User: What surface does this minibinder cover on its target, a winged helix-turn-helix transcriptional regulator from an Anaerolineae bacterium?

Target: MLGIDDPNRCNEQVKPWHTFLRVHSKVLSALTADMEAEQGIPLTWYYVLFHLNNDYTDKLRLQDLAEAVDLSQSGLTRLLDRMAEAGLVERRPCATDRRGAYAIITSVGKVKLEVATRTYLRGIVEHFMRHLTEEDVEALLNAFNKILIAEADATKGDNRC

Starting binder: SRFIAVIIRFLIRQIRTSNRSDRQFRRRFIEDLFWIYYFLLFVGNTELAERLLRFIFRIERRRFRRRSRSLTDSEWREIYRFLRRLLRRLSQ

Predicted starting complex, target first:
Amino acid sequence: MLGIDDPNRCNEQVKPWHTFLRVHSKVLSALTADMEAEQGIPLTWYYVLFHLNNDYTDKLRLQDLAEAVDLSQSGLTRLLDRMAEAGLVERRPCATDRRGAYAIITSVGKVKLEVATRTYLRGIVEHFMRHLTEEDVEALLNAFNKILIAEADATKGDNRC
Amino acid sequence: SRFIAVIIRFLIRQIRTSNRSDRQFRRRFIEDLFWIYYFLLFVGNTELAERLLRFIFRIERRRFRRRSRSLTDSEWREIYRFLRRLLRRLSQ
């Protein structure tokens, strides 16, 4: 467990992970600032709209949406209430699950998603991709995919309304 | 532009190397196709963007009608062929 015999080998083992965390934090902060400055919404609201619009039915159960945006269901509910006040989403009871509810993207939400996606993609290019070569991107994708495959686990249930 | 092709080649390899019966894999893969769609729009390739969007909806509508959380092997082959064609068009 603490059997790292070589300080240089120890640094080699943890350095890539800590560097990834720093890059992720800096890029995420920049994307958040871009979204708030240009679109007046938090980045989390953008991710909610994105996931709702990518479902063929334009709706998701709150459980699935909370998992997709990495929030507790109570945290998601409070966020959805604010988004609904802005006219971007609606909540509806699930007809096939009386204890459940689902979120639906509105036409106003779709318009907001469209313009906000331009802000988001510009941010990805400016803060992340433009600093990389094609070789860098390919190596990153290959390396991270190896980890994702090795760490794969069972998926959670998916309910439809 | 040139990064779209790298990403598409990566997605093609993922079809062959990942657990395609995993519904989280399907969900994330479809999400990646939407990112390609949005990026094609962002760089102004609306023709290919619309072809991709229509393709995504066709595949997902079929899955939805079956009430399935996963795509069939035939549908994964359709995605593979579509991505190969998309790569060829992007190289022109």

Model: It covers a largely hydrophobic helical surface and the adjoining loops. Binder helix 1 lies along the target from Met129 to Asn145, helix 2 covers the area around target Phe50 and Leu121, and helix 3 meets the loop carrying target Tyr56. All structures and binding effects here are computed predictions, not laboratory measurements. Each mutant is compared with the template, the best binder so far.

User: Is the F3Y+E60A mutant worse at binding than the starting template?

Model: Yes, it is predicted to be far worse. Binder Phe3 sits against target Met129 and Val137, while binder Glu60 only grazes the target. An added hydroxyl may suit that greasy site poorly, but the mutant has no reliable pose to inspect.

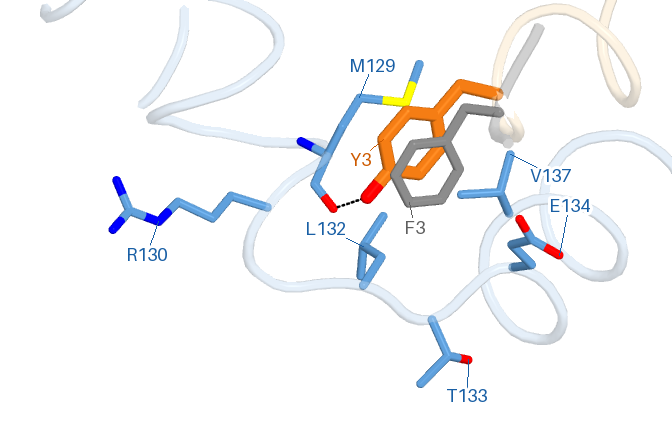
F3Y near target Met129 and Val137, with the old side chain gray, the new one orange and target residues blue. These views use one predicted model apiece and draw its polar contacts as dashes; a bond that most other predictions lack is treated as absent in the text.

User: Is F3L+Y38H+F39V+F64Y an improvement or a regression?

Model: A large predicted regression, with no convincing placement. Shrinking binder Phe3 and Phe39 plausibly removes hydrophobic packing, the latter against target Leu121 and Val125, though no mutation is isolated.

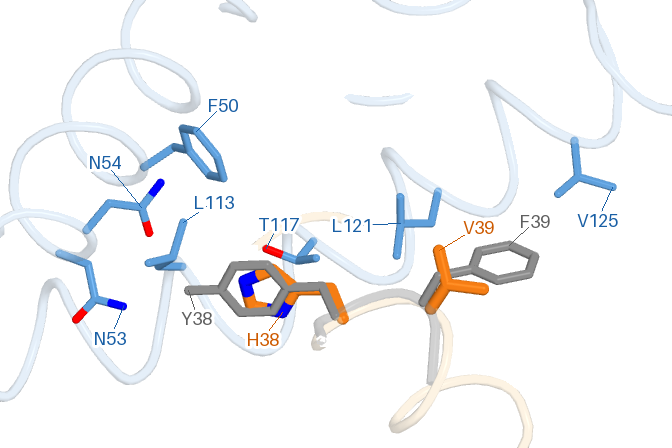
Y38H and F39V laid onto the template's pose, near target Phe50, Thr117 and Leu121.

User: Does S18A+R23Q+E31Q+S68T cost any binding?

Model: No, predicted binding holds about level, and the template stays. Binder Gln31 keeps the contact with target Phe50 and adds His51, while the other mutated positions hardly meet the target. Binder Arg2 loses its salt bridge and Arg61 its hydrogen bond without evident net cost.

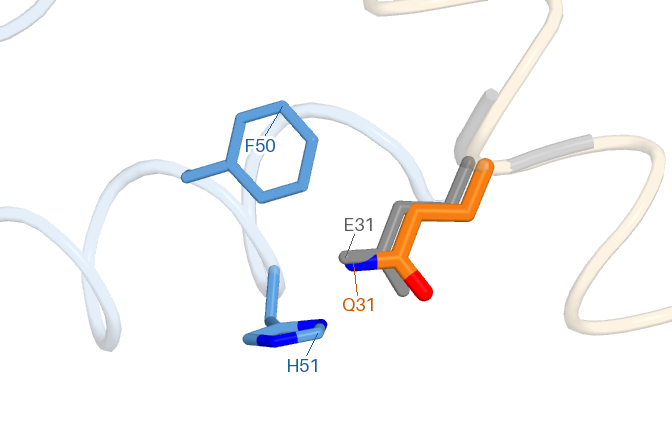
E31Q beside target Phe50 and His51.

User: Does F10M+S18I+F34L+W35V bind worse than the template?

Model: Yes, far worse in the prediction, which finds no dependable pose. In the template, binder Trp35 nestles among target Tyr46, Phe50, Tyr120 and Leu121. Valine probably cannot fill that space, although the binder also loses the rings of Phe10 and Phe34.

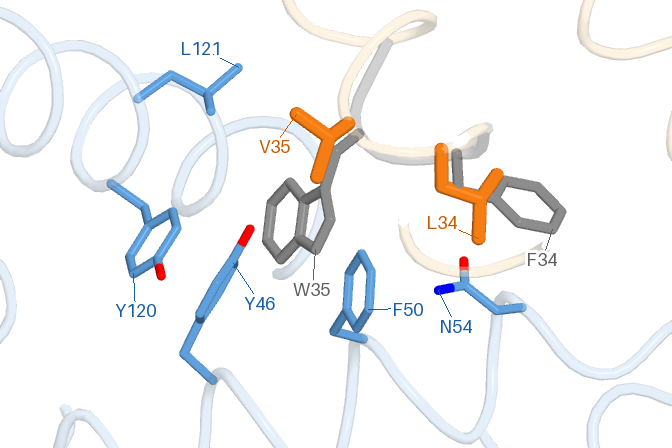
W35V and F34L laid onto the template's pose, near target Tyr46, Phe50 and Tyr120.

User: Is R27N+Y38L+F42E+R61M a step forward or back?

Model: A long step back in modelled binding, with the pose uncertain. Binder Phe42 lies against target Leu121 and Arg122, so glutamate may bring a charge onto a partly nonpolar patch. Methionine also cannot reproduce binder Arg61's hydrogen bond to target Tyr56.

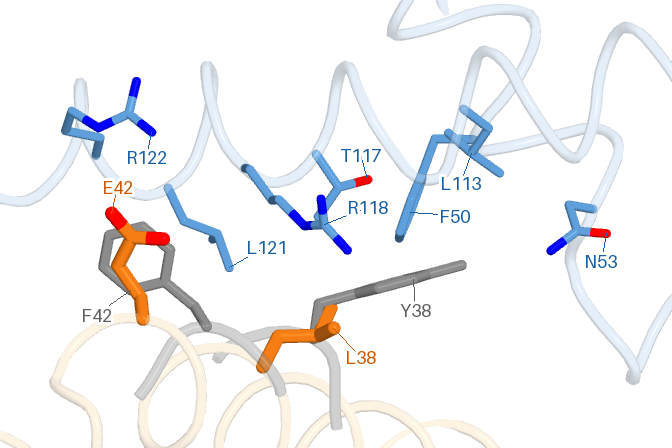
Y38L and F42E near target Phe50, Leu121 and Arg122.

User: Is any binding lost with R2H+F3I+Q14V+R63Q?

Model: Yes, the expected loss is large, and no trustworthy complex emerges. Binder Arg2 pairs with target Glu134 in the template, and binder Gln14 hydrogen-bonds to target Asn145. Giving up these side chains along with the binder's Phe3 ring may loosen helix 1.

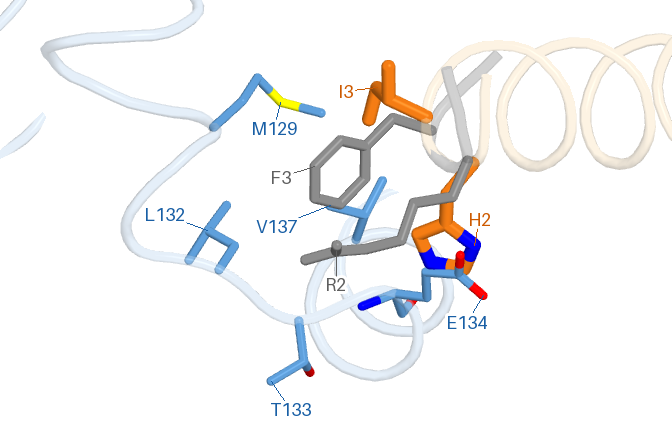
F3I and R2H laid onto the template's pose, near target Met129, Glu134 and Val137.

User: Is F42Y+F64R a worse binder than the template?

Model: No, it is predicted to be better and becomes the template. Binder Tyr42 keeps the packing against target Leu121 and Arg122. Binder Arg64 only brushes target Tyr56, Thr57 and Asp58, where phenylalanine rested on Tyr56 and Thr57. A positive charge may suit this acidic loop, but the contacts do not clearly explain the gain.

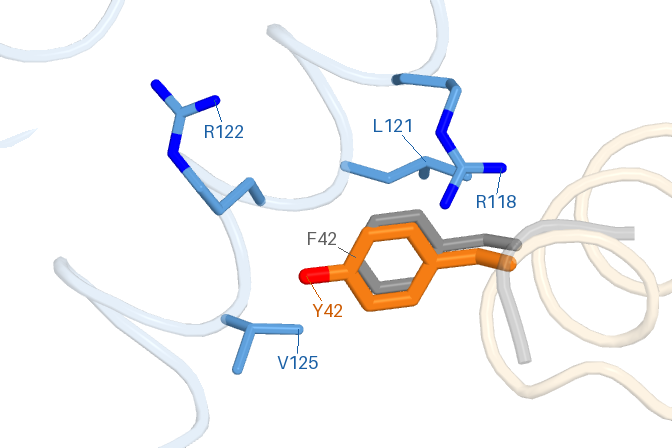
F42Y beside target Arg118, Leu121 and Arg122.

User: Does R13N+R26E+W35Y+L41M improve binding or set it back?

Model: It sets predicted binding far back, leaving no credible pose. Binder Arg26 forms a salt bridge with target Asp58, which glutamate could repel. Shortening binder Arg13 and Trp35 may also sacrifice a hydrogen bond to target Asn142 and some aromatic packing.

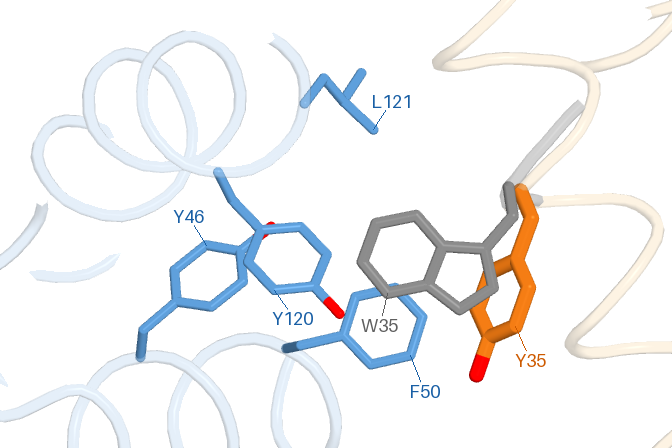
W35Y laid onto the template's pose, among target Tyr46, Phe50, Tyr120 and Leu121.

User: Does Q24E+Y38N cost us anything?

Model: No, computed binding is about the same, so the template is unchanged. Binder Asn38 keeps tyrosine's contact with target Thr117 but not Phe50, suggesting that this ring is dispensable. Binder position 24 has no lasting contact either way.

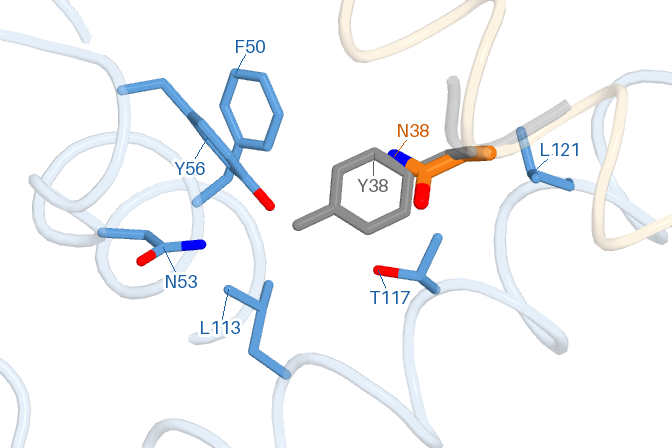
Y38N near target Phe50 and Thr117.

User: Is S1M+I7V worse at binding?

Model: No, the predictions are comparable, and the template stays. Binder position 1 remains off the interface, and valine at position 7 skims target Leu141 much as isoleucine does.

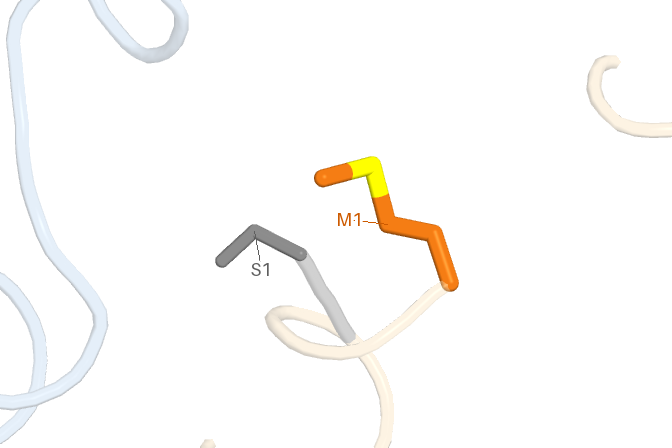
S1M with the old binder laid onto the new pose and no target residue close enough to draw.

User: Is W35Y+F57P an improvement or a regression?

Model: A large regression in predicted binding. Binder Tyr35 keeps target Phe50, Tyr120 and Leu121 but falls short of Tyr46. Binder Pro57 gives up phenylalanine's packing against target Asp55 and Tyr56, and proline may distort helix 3. Either mutation could be responsible.

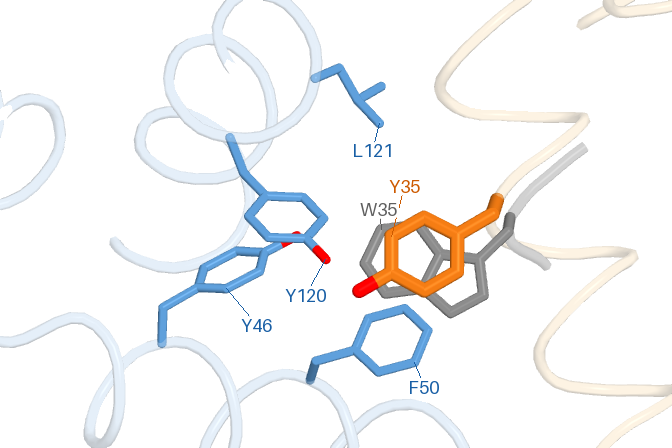
W35Y among target Tyr46, Phe50, Tyr120 and Leu121.

User: Does F10L+R13M+R26L+L41K carry a cost in binding?

Model: Yes, a heavy predicted cost. Binder Leu10 holds target Leu141 but loses Asn145, and the replaced arginines' links to target Asn142 and Asp58 vanish. Binder Phe39 also slips off target Val125. A new salt bridge from binder Lys41 to target Glu114 apparently cannot compensate.

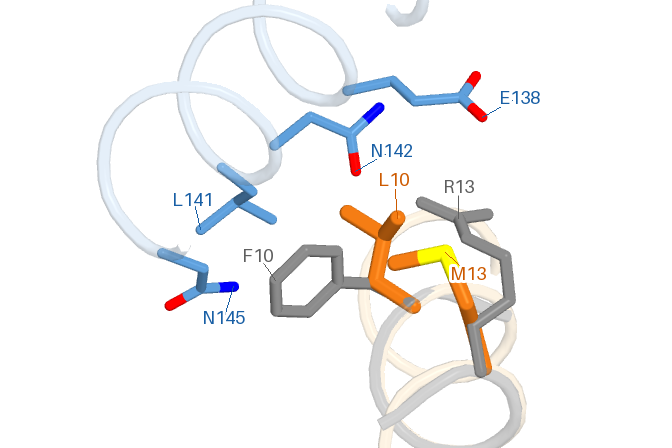
F10L and R13M near target Leu141, Asn142 and Asn145.

User: Does F3I+W35L bind less well than the template?

Model: Yes, far less well by prediction, with no reliable placement. Smaller aliphatic side chains probably underfill the sites around target Met129 and Tyr46 that binder Phe3 and Trp35 occupy, though their effects cannot be separated.

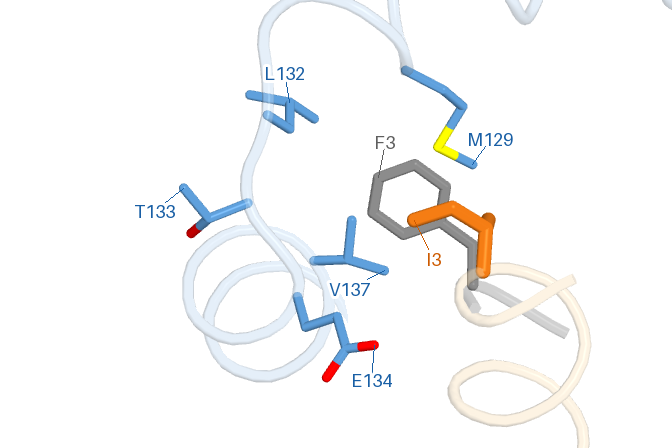
F3I near target Met129, Leu132 and Val137.

User: Is Y38N+F39W+F57H+E60Q a gain or a loss?

Model: A predicted gain, and this mutant becomes the template. Binder Trp39 keeps target Leu121 and Val125 and also reaches Ile124. Binder His57 and Gln60 form new hydrogen bonds to the backbone of target Asp55 and Tyr56, respectively. Since Y38N appears neutral alongside Q24E, the gain plausibly comes from fuller packing, the loop bonds or both.

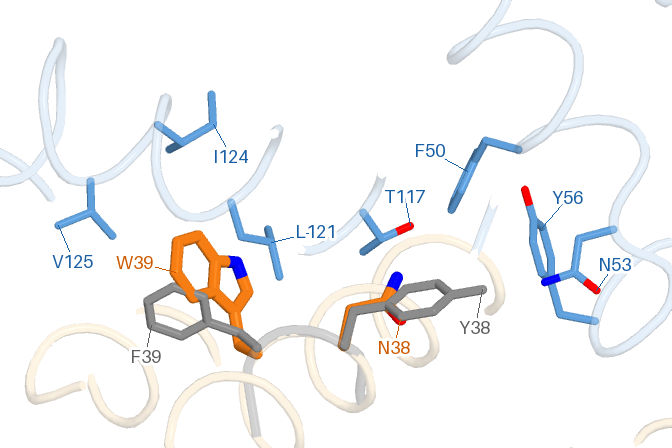
Y38N and F39W near target Thr117, Leu121, Ile124 and Val125.

User: Does R13N+W35R+N38R+L41E give up any binding?

Model: Yes, modelled binding drops. Of tryptophan's partners, binder Arg35 keeps only target Phe50, and binder Asn13 misses target Asn142. Binder Arg38 gains a salt bridge to target Glu114, but binder Glu41 puts a negative charge near that same glutamate.

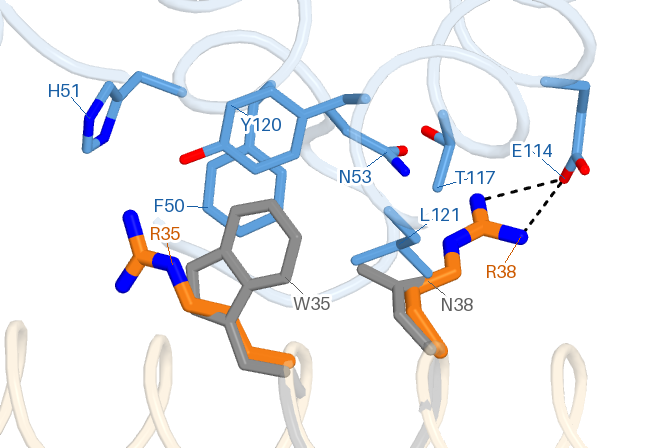
W35R and N38R near target Phe50, Glu114 and Tyr120.

User: Is F10L+E31A worse than the template?

Model: Yes, it is expected to bind worse. Binder Leu10 still meets target Leu141 and Asn145, but binder Ala31, Ile30 and Phe34 all lose contact with target Tyr56. That looser hold on the loop may outweigh new polar contacts with target Asp64 and Glu67.

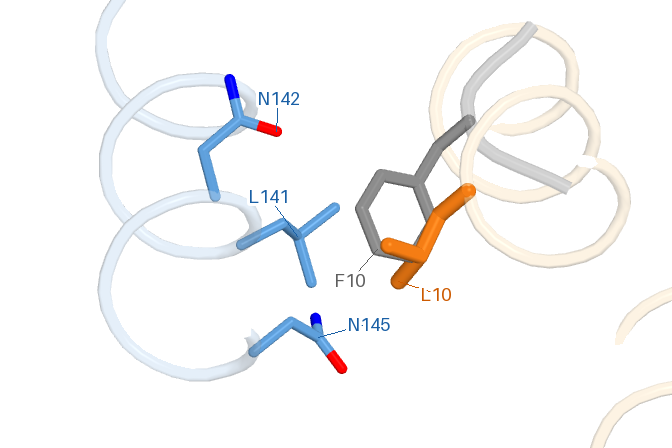
F10L beside target Leu141, Asn142 and Asn145.

User: Which design is best overall?

Model: The one carrying F42Y+F64R and Y38N+F39W+F57H+E60Q. It is predicted to bind far better than the start, with a confidently modelled interface.

Final binder: SRFIAVIIRFLIRQIRTSNRSDRQFRRRFIEDLFWIYNWLLYVGNTELAERLLRFIHRIQRRRRRRRSRSLTDSEWREIYRFLRRLLRRLSQ

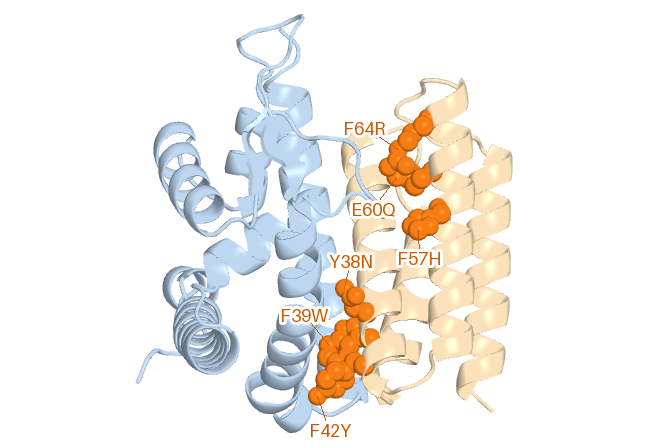
The final complex, with the target pale blue, the binder pale orange and side chains that differ from the start as orange spheres.

User: What does this target want from a binder?

Model: The predictions favor large aromatics on binder helix 2: Trp35 among target Tyr46, Phe50 and Tyr120, Trp39 over target Ile124 and Val125, Tyr42 against target Leu121 and Arg122, and Phe34 between target Phe50 and Tyr56. Binder position 38 tolerates the smaller, polar asparagine. On binder helix 1, they favor keeping Phe3 and Phe10 for packing, with Arg13 and Gln14 hydrogen-bonding to target Asn142 and Asn145.

At the target's acidic loop, the favored design is polar: binder His57 and Gln60 bond to the backbone, and binder Arg63 and Arg64 pair with target Asp58.

The predictions argue against replacing binder Phe3, Phe10 or Trp35, putting proline in helix 3, or placing acidic side chains beside target Asp58 or Glu114. Every mutant combines several mutations, so these preferences for individual positions remain inferences.